Designing a minibinder against an HK97 gp10 family phage protein

The surface that the binder covers on this target, an HK97 gp10 family phage protein from Roseobacteraceae, is a largely hydrophobic stretch of helices beside an exposed strand, with charged residues around its rim. The 63-residue minibinder meets it with two helices and two strands.

Target sequence: MTQNFAADVRRMTEKAKANMEFVFKASVQDVSELMTRRQPSVKDTGGTFQEGYVPVDEGELINSVEVSVNGAITGQGGNDAPPDFVASLGTLQLGGAAEVVFTAPHARPMEYGFRTRDDNGDADSQYAGGDVDVPGRFFVRNAVQNWGVIVDQNARLFED

Starting binder sequence: MTLLEALNKKYFSMDSRVKTVKNKDGELVDIIVPTIKVNINPDKDQEEFEKTILEIQEELKKQ

This is the structural model for those sequences.
């Protein structure tokens, strides 16, 4: 019997902290990728609306993505792409916090939906004519709802 | 459930909120902020964290 019960507990604790930190960082990266996935082209999907995807109109929404770690901005979207989440979340540690933010003014109405009176006749838009309820895209909410699954999937990398 | 899964479930959180900020034009706009954090700092709370690990490990052995 080892006389080093305290050392064994300390070793187990340090391993748990390292594994939790890996899972935390990987899971934040994965949920950020899920949250910022762009709507596939109309050629590939045959449609103009797809829940859970970021609209691609001129890239304004996806280009507005900012990543911060502990209150400091570490990444910014651009060129019709989100930031590199591996790089931008690289300073995230256990005990820290990350935020992934859509800073465009229309982010909230695209996420949750809105009512409009647009009657300009855009045939490619669900917004054509009169009072139109535009359904929410829920790209943030759908990603957040997968947090638990994403965390568990990453944790299983340490099972053998 | 493993020890790691139990620890992550206990200490990780994620939620989203709407935050109002002022843009470069001076207009107030709402942005969506998912916030992801750990509810304990293991370096600051080492003894409590060690105790929690042992308790979870004992509970998992009962299942």
């Amino acid at each position: 019997m080892t006389q080093n019960f305290a050392a064994d507990v300390r070793r187990m604790t340090e391993k748990a902290k390292a594994n939790m930190e890996f899972v935390f960082k990987a899971s934040v990266q994965d949920v950020s990728e899920l949250m910022t996935r762009r709507q596939p082209s109309v050629k590939d999907t045959g449609g103009t609306f797809q829940e859970g995807y970021v609209p691609v109109d001129e890239g304004e929404l996806i280009n507005s993505v900012e990543v911060s770690v502990n209150g400091a901005i570490t990444g910014q979207g651009g060129n019709d792409a989100p930031p590199d989440f591996v790089a931008s979340l690289g300073t995230l540690q256990l005990g820290g916090a990350a935020e992934v933010v859509f800073t465009a003014p229309h982010a909230r109405p695209m996420e949750y939906g809105f009512r409009t009176r647009d009657d300009n006749g855009d045939a490619d838009s669900q917004y054509a004519g009169g009072d139109v309820d535009v359904p929410g895209r829920f790209f943030v909410r759908n990603a957040v709802q997968n947090w638990g699954v994403i965390v568990d999937q990453n944790a299983r990398l340490f099972e053998d | 459930m493993t020890l790691l899964e139990a620890l992550n479930k206990k200490y990780f959180s994620m939620d989203s909120r709407v935050k109002t900020v002022k843009n470069k034009d001076g207009e107030l706009v709402d942005i969506i902020v998912p916030t992801i954090k750990v509810n304990i700092n293991p370096d600051k709370d080492q003894e409590e964290f060690e105790k929690t690990i042992l308790e979870i490990q004992e509970e998992l052995k009962k299942q």

Every structure and binding outcome here is computed, and none is measured. Each round makes one or more substitutions in the current lead, the best binder so far, and compares the result with it.

Round 1. K19E+I36G changes both binder strands. K19 has no lasting contact with the target, while I36 rests against target F24, V28 and W147 and makes a backbone hydrogen bond to A98. Predicted affinity increases, and the pair is carried forward. E19 also stays clear of the target, and G36 keeps only the backbone bond. Binder P34 gains a backbone bond to target V100 and a contact with V140. The strand may settle closer, but neither substitution can be credited alone.

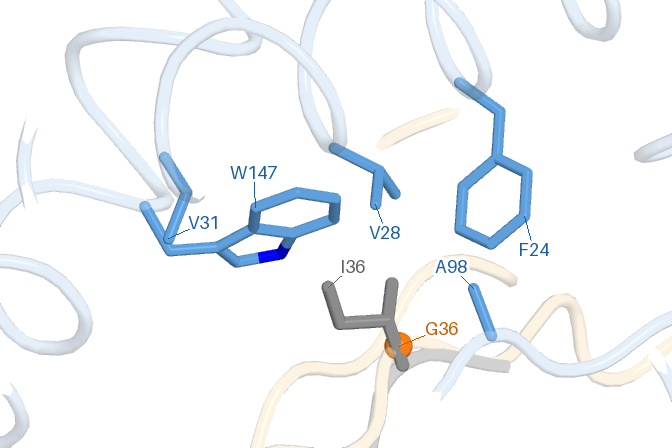
I36G beside target F24, V28, V31, A98 and W147, with the old side chain gray, the new one orange and target residues blue. Throughout, dashed lines are the polar contacts of just the one model drawn; the text follows the consensus of the predictions, so the two can differ.

Round 2. F12R+V29A replaces binder F12, which sits among target M20, V23, F24, W147 and V151, and binder V29, which touches target P105. Predicted affinity decreases sharply, and the pair is dropped. The binder can no longer be placed reliably, so there are no new contacts to interpret. Burying a charge in a hydrophobic pocket is a plausible cause, although V29A may contribute.

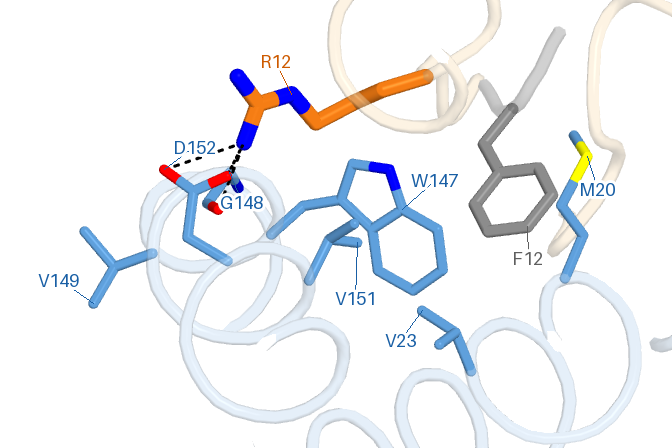
F12R with target M20, V23, W147, V151 and neighboring residues.

Round 3. T35I alters a threonine on the binder's second strand that lies against target E99. Predicted affinity is about the same, so the current lead stands. Isoleucine keeps that contact, and binder I31 picks up target V101. Both side chains are beta-branched, a shape that suits strands, and the hydroxyl seems dispensable.

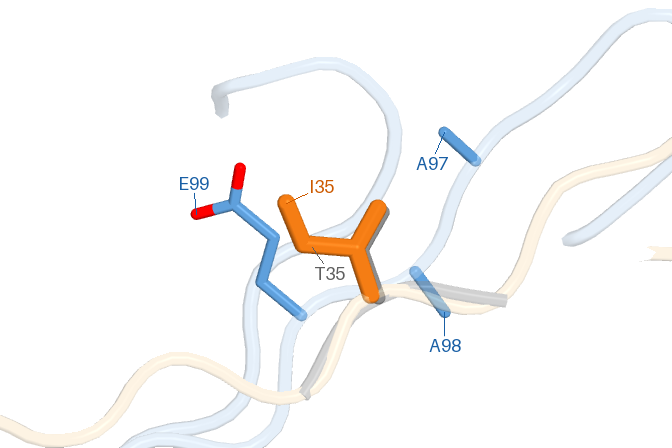
T35I next to target A97, A98 and E99.

Round 4. F12Y adds a hydroxyl to the binder ring enclosed by target M20, V23, F24, W147 and V151. The result is a large decrease in predicted affinity, and F12 stays. The model finds no dependable arrangement for the complex. With only one atom's worth of added bulk, this suggests a pocket with little spare room or no partner for a buried polar group.

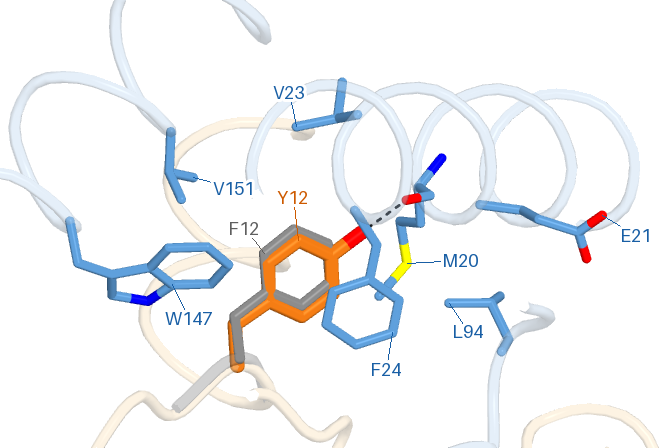
F12Y among target M20, V23, F24, W147 and V151.

Round 5. E5K reverses a charge on the binder's first helix, where E5 forms a salt bridge with target R156 but lies near the negative D152. Predicted affinity increases, and K5 joins the current lead. The lysine touches target A155 and forms a salt bridge with E159, though it now sits near the positive R156. Binder N41 also gains a contact with target G95. This mixed patch leans acidic, which probably suits a positive side chain better.

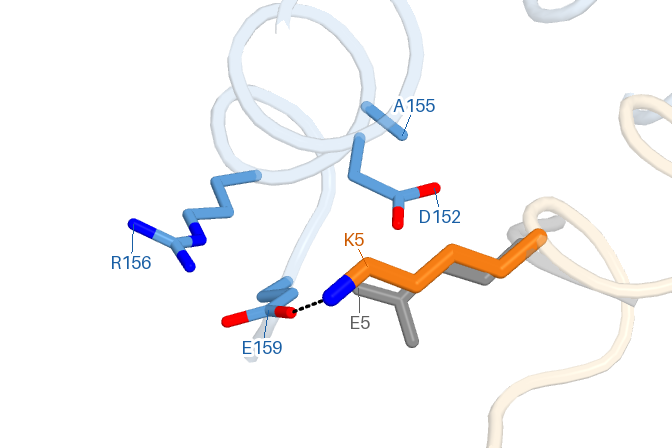
E5K near target D152, A155, R156 and E159.

Round 6. E50I replaces a glutamate on the binder's second helix that lies against target V9 and T13 and forms a salt bridge with R10. Predicted affinity increases, and the substitution is kept. I50 only grazes V9 and T13, the salt bridge is gone, and binder Q46 loses its hydrogen bond to target K17. These contacts do not explain the gain.

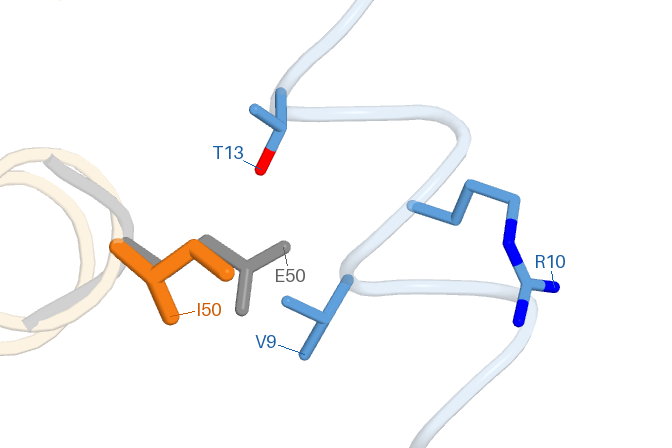
E50I facing target V9, R10 and T13.

Round 7. P34T acts on the binder's second strand, where proline touches target M35, V100 and V140 and makes a backbone hydrogen bond to V100. With this change predicted affinity increases, giving a new current lead. T34 keeps the M35 contact and the backbone bond but loses the other contacts. Binder I32 gains a backbone bond to target F102, and binder M14 reaches target V28. Proline restricts the backbone and lacks an amide hydrogen, so threonine probably lets the strands pair more regularly.

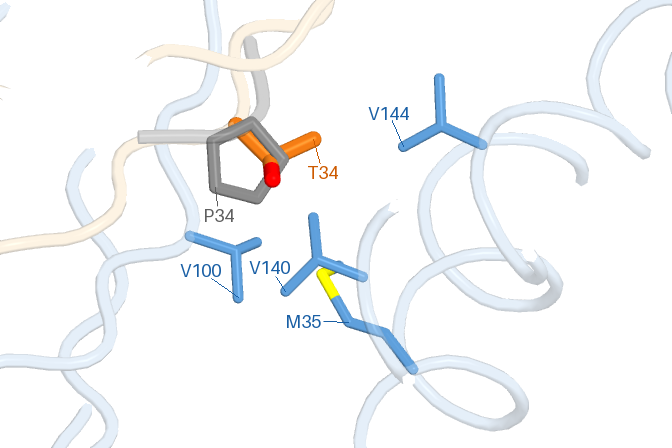
P34T with target M35, V100, V140 and V144.

Round 8. S16Y enlarges a serine on the binder's first strand that just brushes target V140. Predicted affinity holds roughly steady, and S16 is retained. The tyrosine spreads across target V140, R141 and V144. More contact need not mean a better design, perhaps because a surface ring gains too little to pay for being held in place.

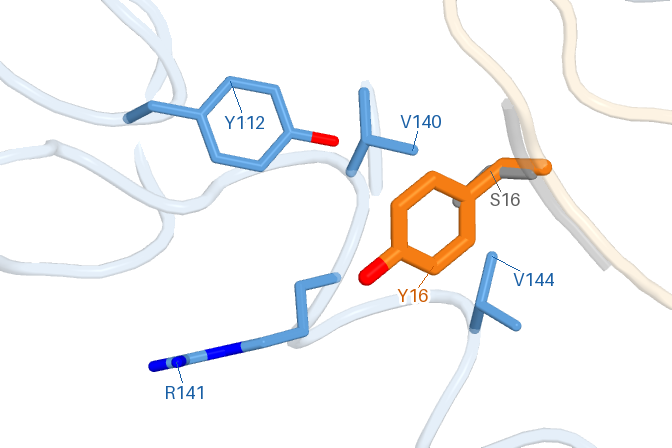
S16Y beside target Y112, V140, R141 and V144.

Round 9. F12V puts a smaller hydrophobic residue in place of the binder ring that contacts target M20, V23, F24, W147 and V151. Predicted affinity decreases steeply, and the current lead is unchanged. Valine reaches only F24 and W147. Binder N8 gains target V23, while binder M14 loses V144. The pocket is probably left underfilled, so hydrophobic character alone appears insufficient.

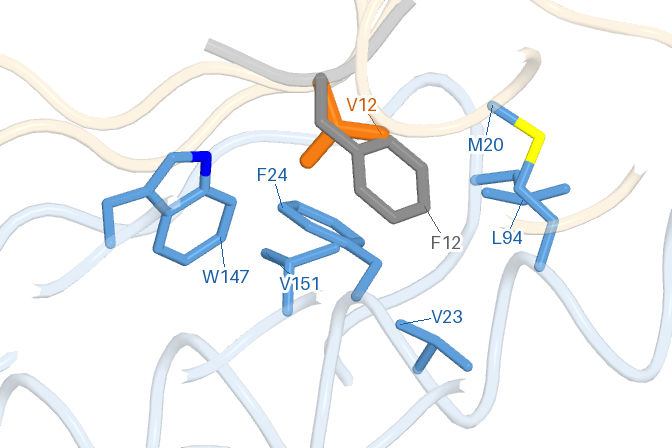
F12V among target M20, V23, F24, L94, W147 and V151.

Round 10. Y11K replaces a tyrosine on the binder's first helix that rests on target M20. A large decrease in predicted affinity follows, and Y11 stays. Lysine makes no persistent contact with the target, binder K5 loses target A155, and binder M14 loses V144. The ring probably covers M20 and helps position the surrounding binder, which a flexible charged chain does poorly.

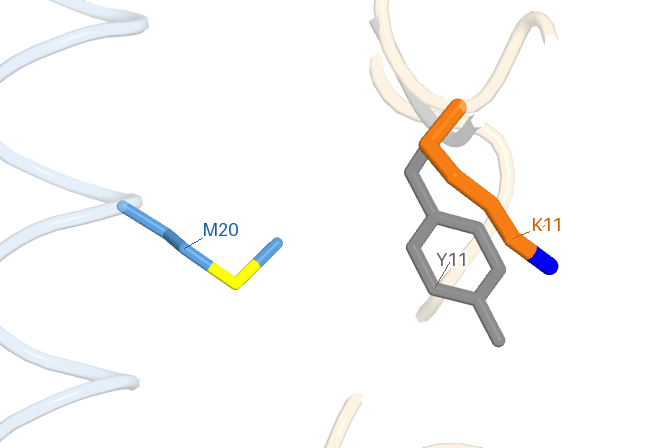
Y11K beside target M20.

Round 11. I32M changes a residue on the binder's second strand that contacts target A107, R108, E111 and V140 and makes a backbone hydrogen bond to F102. Predicted affinity hardly moves, so I32 remains. Methionine keeps all of these and adds target Y112, which binder V18 loses. One contact seems simply to be traded for another.

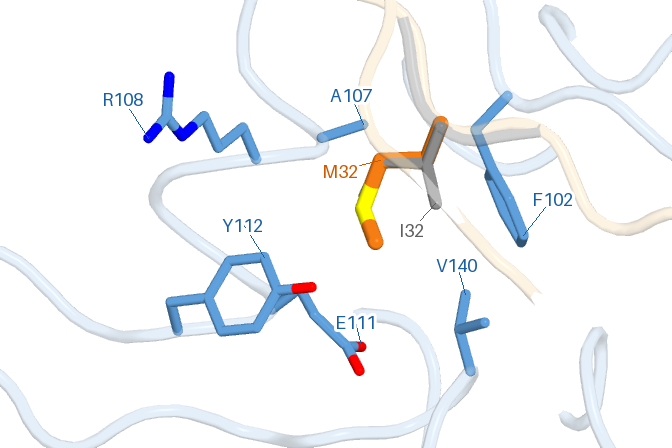
I32M with target F102, A107, R108, E111, Y112 and V140.

Round 12. P42Q replaces a proline in a binder loop that sits against target K17 and L94. Predicted affinity decreases, and the substitution is set aside. Glutamine still touches L94 and hydrogen-bonds to its backbone, but loses K17, as does the salt bridge from binder D43. Binder Q46 regains its bond to K17, and binder I50 leans on target T13. Proline's rigidity, apparently unhelpful in the strand, may usefully hold this loop in shape.

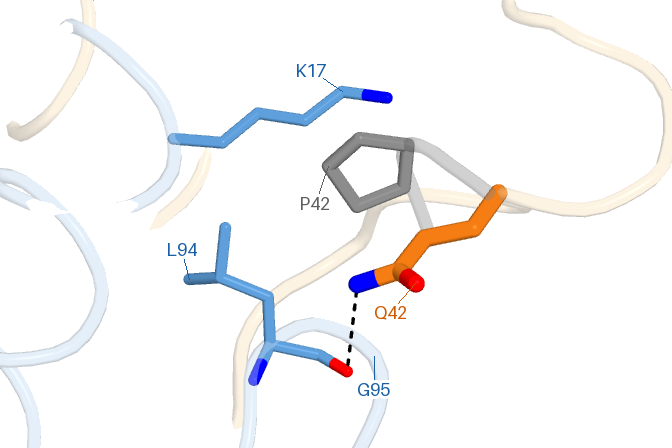
P42Q near target K17, L94 and G95.

Round 13. L7M+I53M changes both binder helices, where L7 touches target M20 and I53 touches target M12 and T13. Predicted affinity is essentially unchanged, and the pair is not kept. Each methionine takes over its predecessor's contacts, although binder Y11 loses M20. These sites seem to accept similarly sized hydrophobic residues, at least in combination.

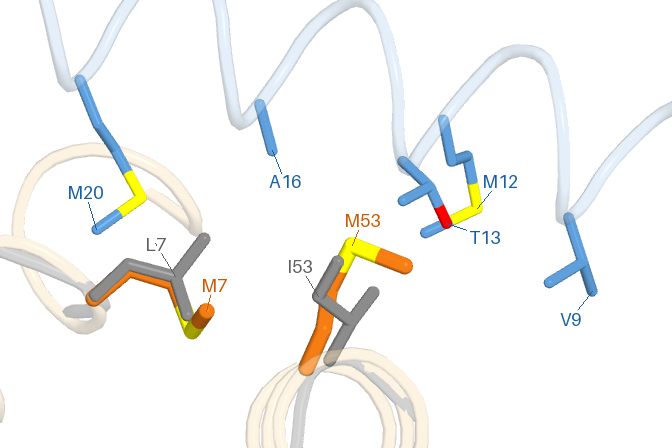
L7M and I53M with target V9, M12, T13, A16 and M20.

Round 14. F12W brings a larger ring to the binder position surrounded by target M20, V23, F24, W147 and V151. Predicted affinity decreases greatly, and F12 is retained. Tryptophan keeps most of these contacts but loses F24. Binder V38 loses its backbone bond to target G96, while binder T2 gains target E159. The ring probably cannot seat fully and shifts the binder. Together with tyrosine and valine, it points to a pocket closely matched to phenylalanine.

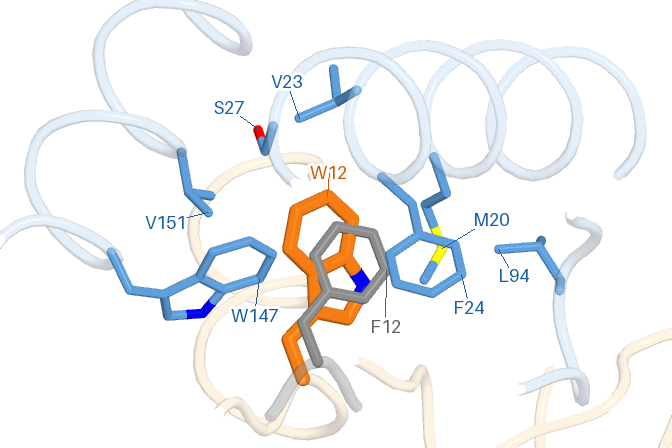
F12W among target M20, V23, F24, S27, L94, W147 and V151.

Round 15. G36I restores the starting residue where binder G36 makes only a backbone hydrogen bond to target A98. Predicted affinity stays about level, and G36 remains. Isoleucine keeps the bond and recovers target F24, V28 and W147. Binder T35 gains a hydrogen bond to target E99, and binder M14 loses V28. Glycine therefore shows no clear advantage in this setting, so the gain in round 1 may owe something to K19E or to the proline then at binder position 34.

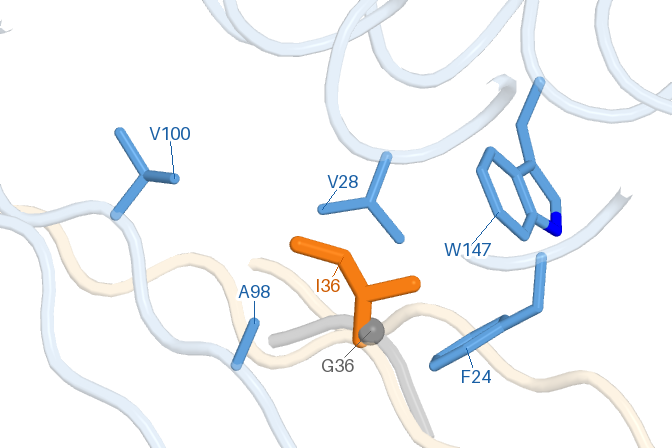
G36I with target F24, V28, A98, V100 and W147.

Round 16. M14V shortens a residue on the binder's first strand that contacts target V28, V31, V144 and W147. There is no clear change in predicted affinity, and the current lead stands. Valine keeps only V144 and W147. The longer reach seems optional, or valine's preference for strands may offset its loss.

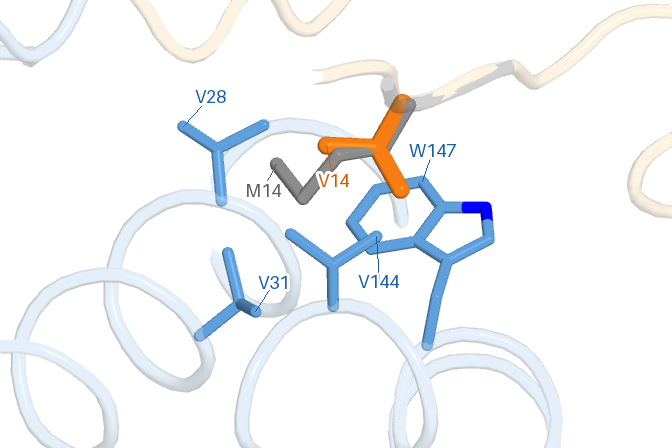
M14V beside target V28, V31, V144 and W147.

Round 17. D30N+L54E neutralizes binder D30, which touches target R108 and forms a salt bridge with it, and puts a charge at binder L54, which has no lasting target contact. Predicted affinity remains about the same, and neither is adopted. N30 still lies against R108 without the salt bridge, and E54 stays clear of the target. The bridge may be worth little, as is common on exposed surfaces, though the two effects could cancel.

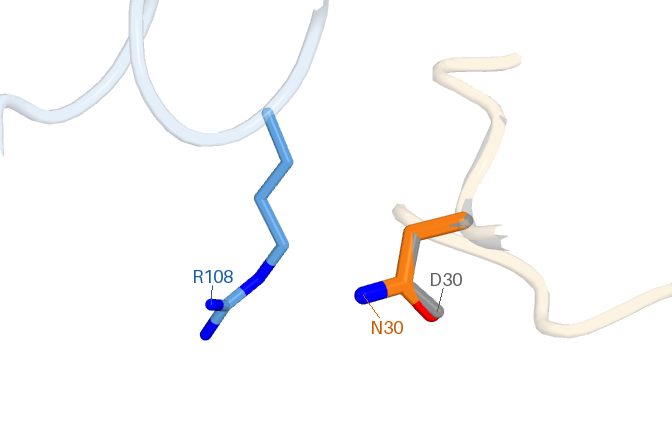
D30N beside target R108.

Round 18. S13V replaces a serine on the binder's first strand that lightly touches target W147. Predicted affinity is much as before, so S13 stays. Valine makes the same glancing contact, and binder V38 loses its backbone bond to target G96. This position probably offers too little target surface for a hydrophobic residue to help.

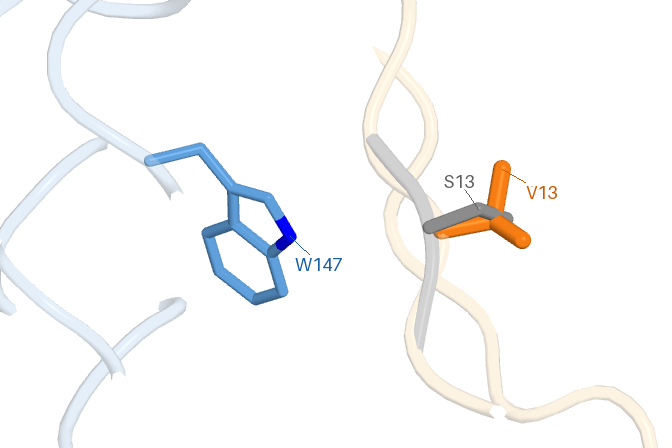
S13V beside target W147.

The best design overall is the lead from round 7, carrying E5K+K19E+P34T+I36G+E50I. Its interface is modelled with confidence, and its predicted affinity is far higher than that of the starting binder.

Final binder sequence: MTLLKALNKKYFSMDSRVETVKNKDGELVDIIVTTGKVNINPDKDQEEFIKTILEIQEELKKQ

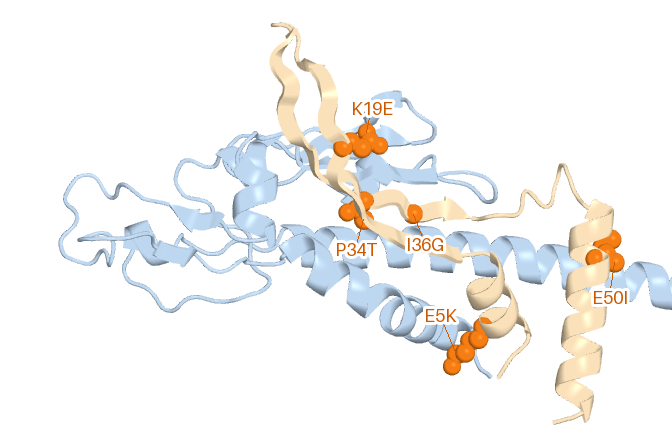
The final complex, with the target pale blue, the binder pale orange and side chains that differ from the start shown as orange spheres.

The predictions favor, above all, phenylalanine at binder position 12, filling the pocket of target M20, V23, F24, W147 and V151. Smaller, larger and more polar replacements are all best avoided there. Next to it, they favor tyrosine over lysine at binder position 11, covering target M20.

They also favor a binder strand that pairs with the target's exposed strand, through backbone bonds from binder I32, T34, G36 and V38 to target F102, V100, A98 and G96. Threonine is preferred to proline at binder position 34, whereas proline is preferred to glutamine in the loop at 42. At the rim, the models prefer lysine at binder position 5, near target D152 and E159, and isoleucine at 50, for reasons that remain unclear.

Binder positions 7, 14, 32 and 53 make hydrophobic contacts and appear to tolerate conservative swaps. Extra bulk at 16 or 36 brings no predicted gain, so the advice from these models is to protect the phenylalanine pocket, its neighboring tyrosine and the strand pairing before seeking more contacts.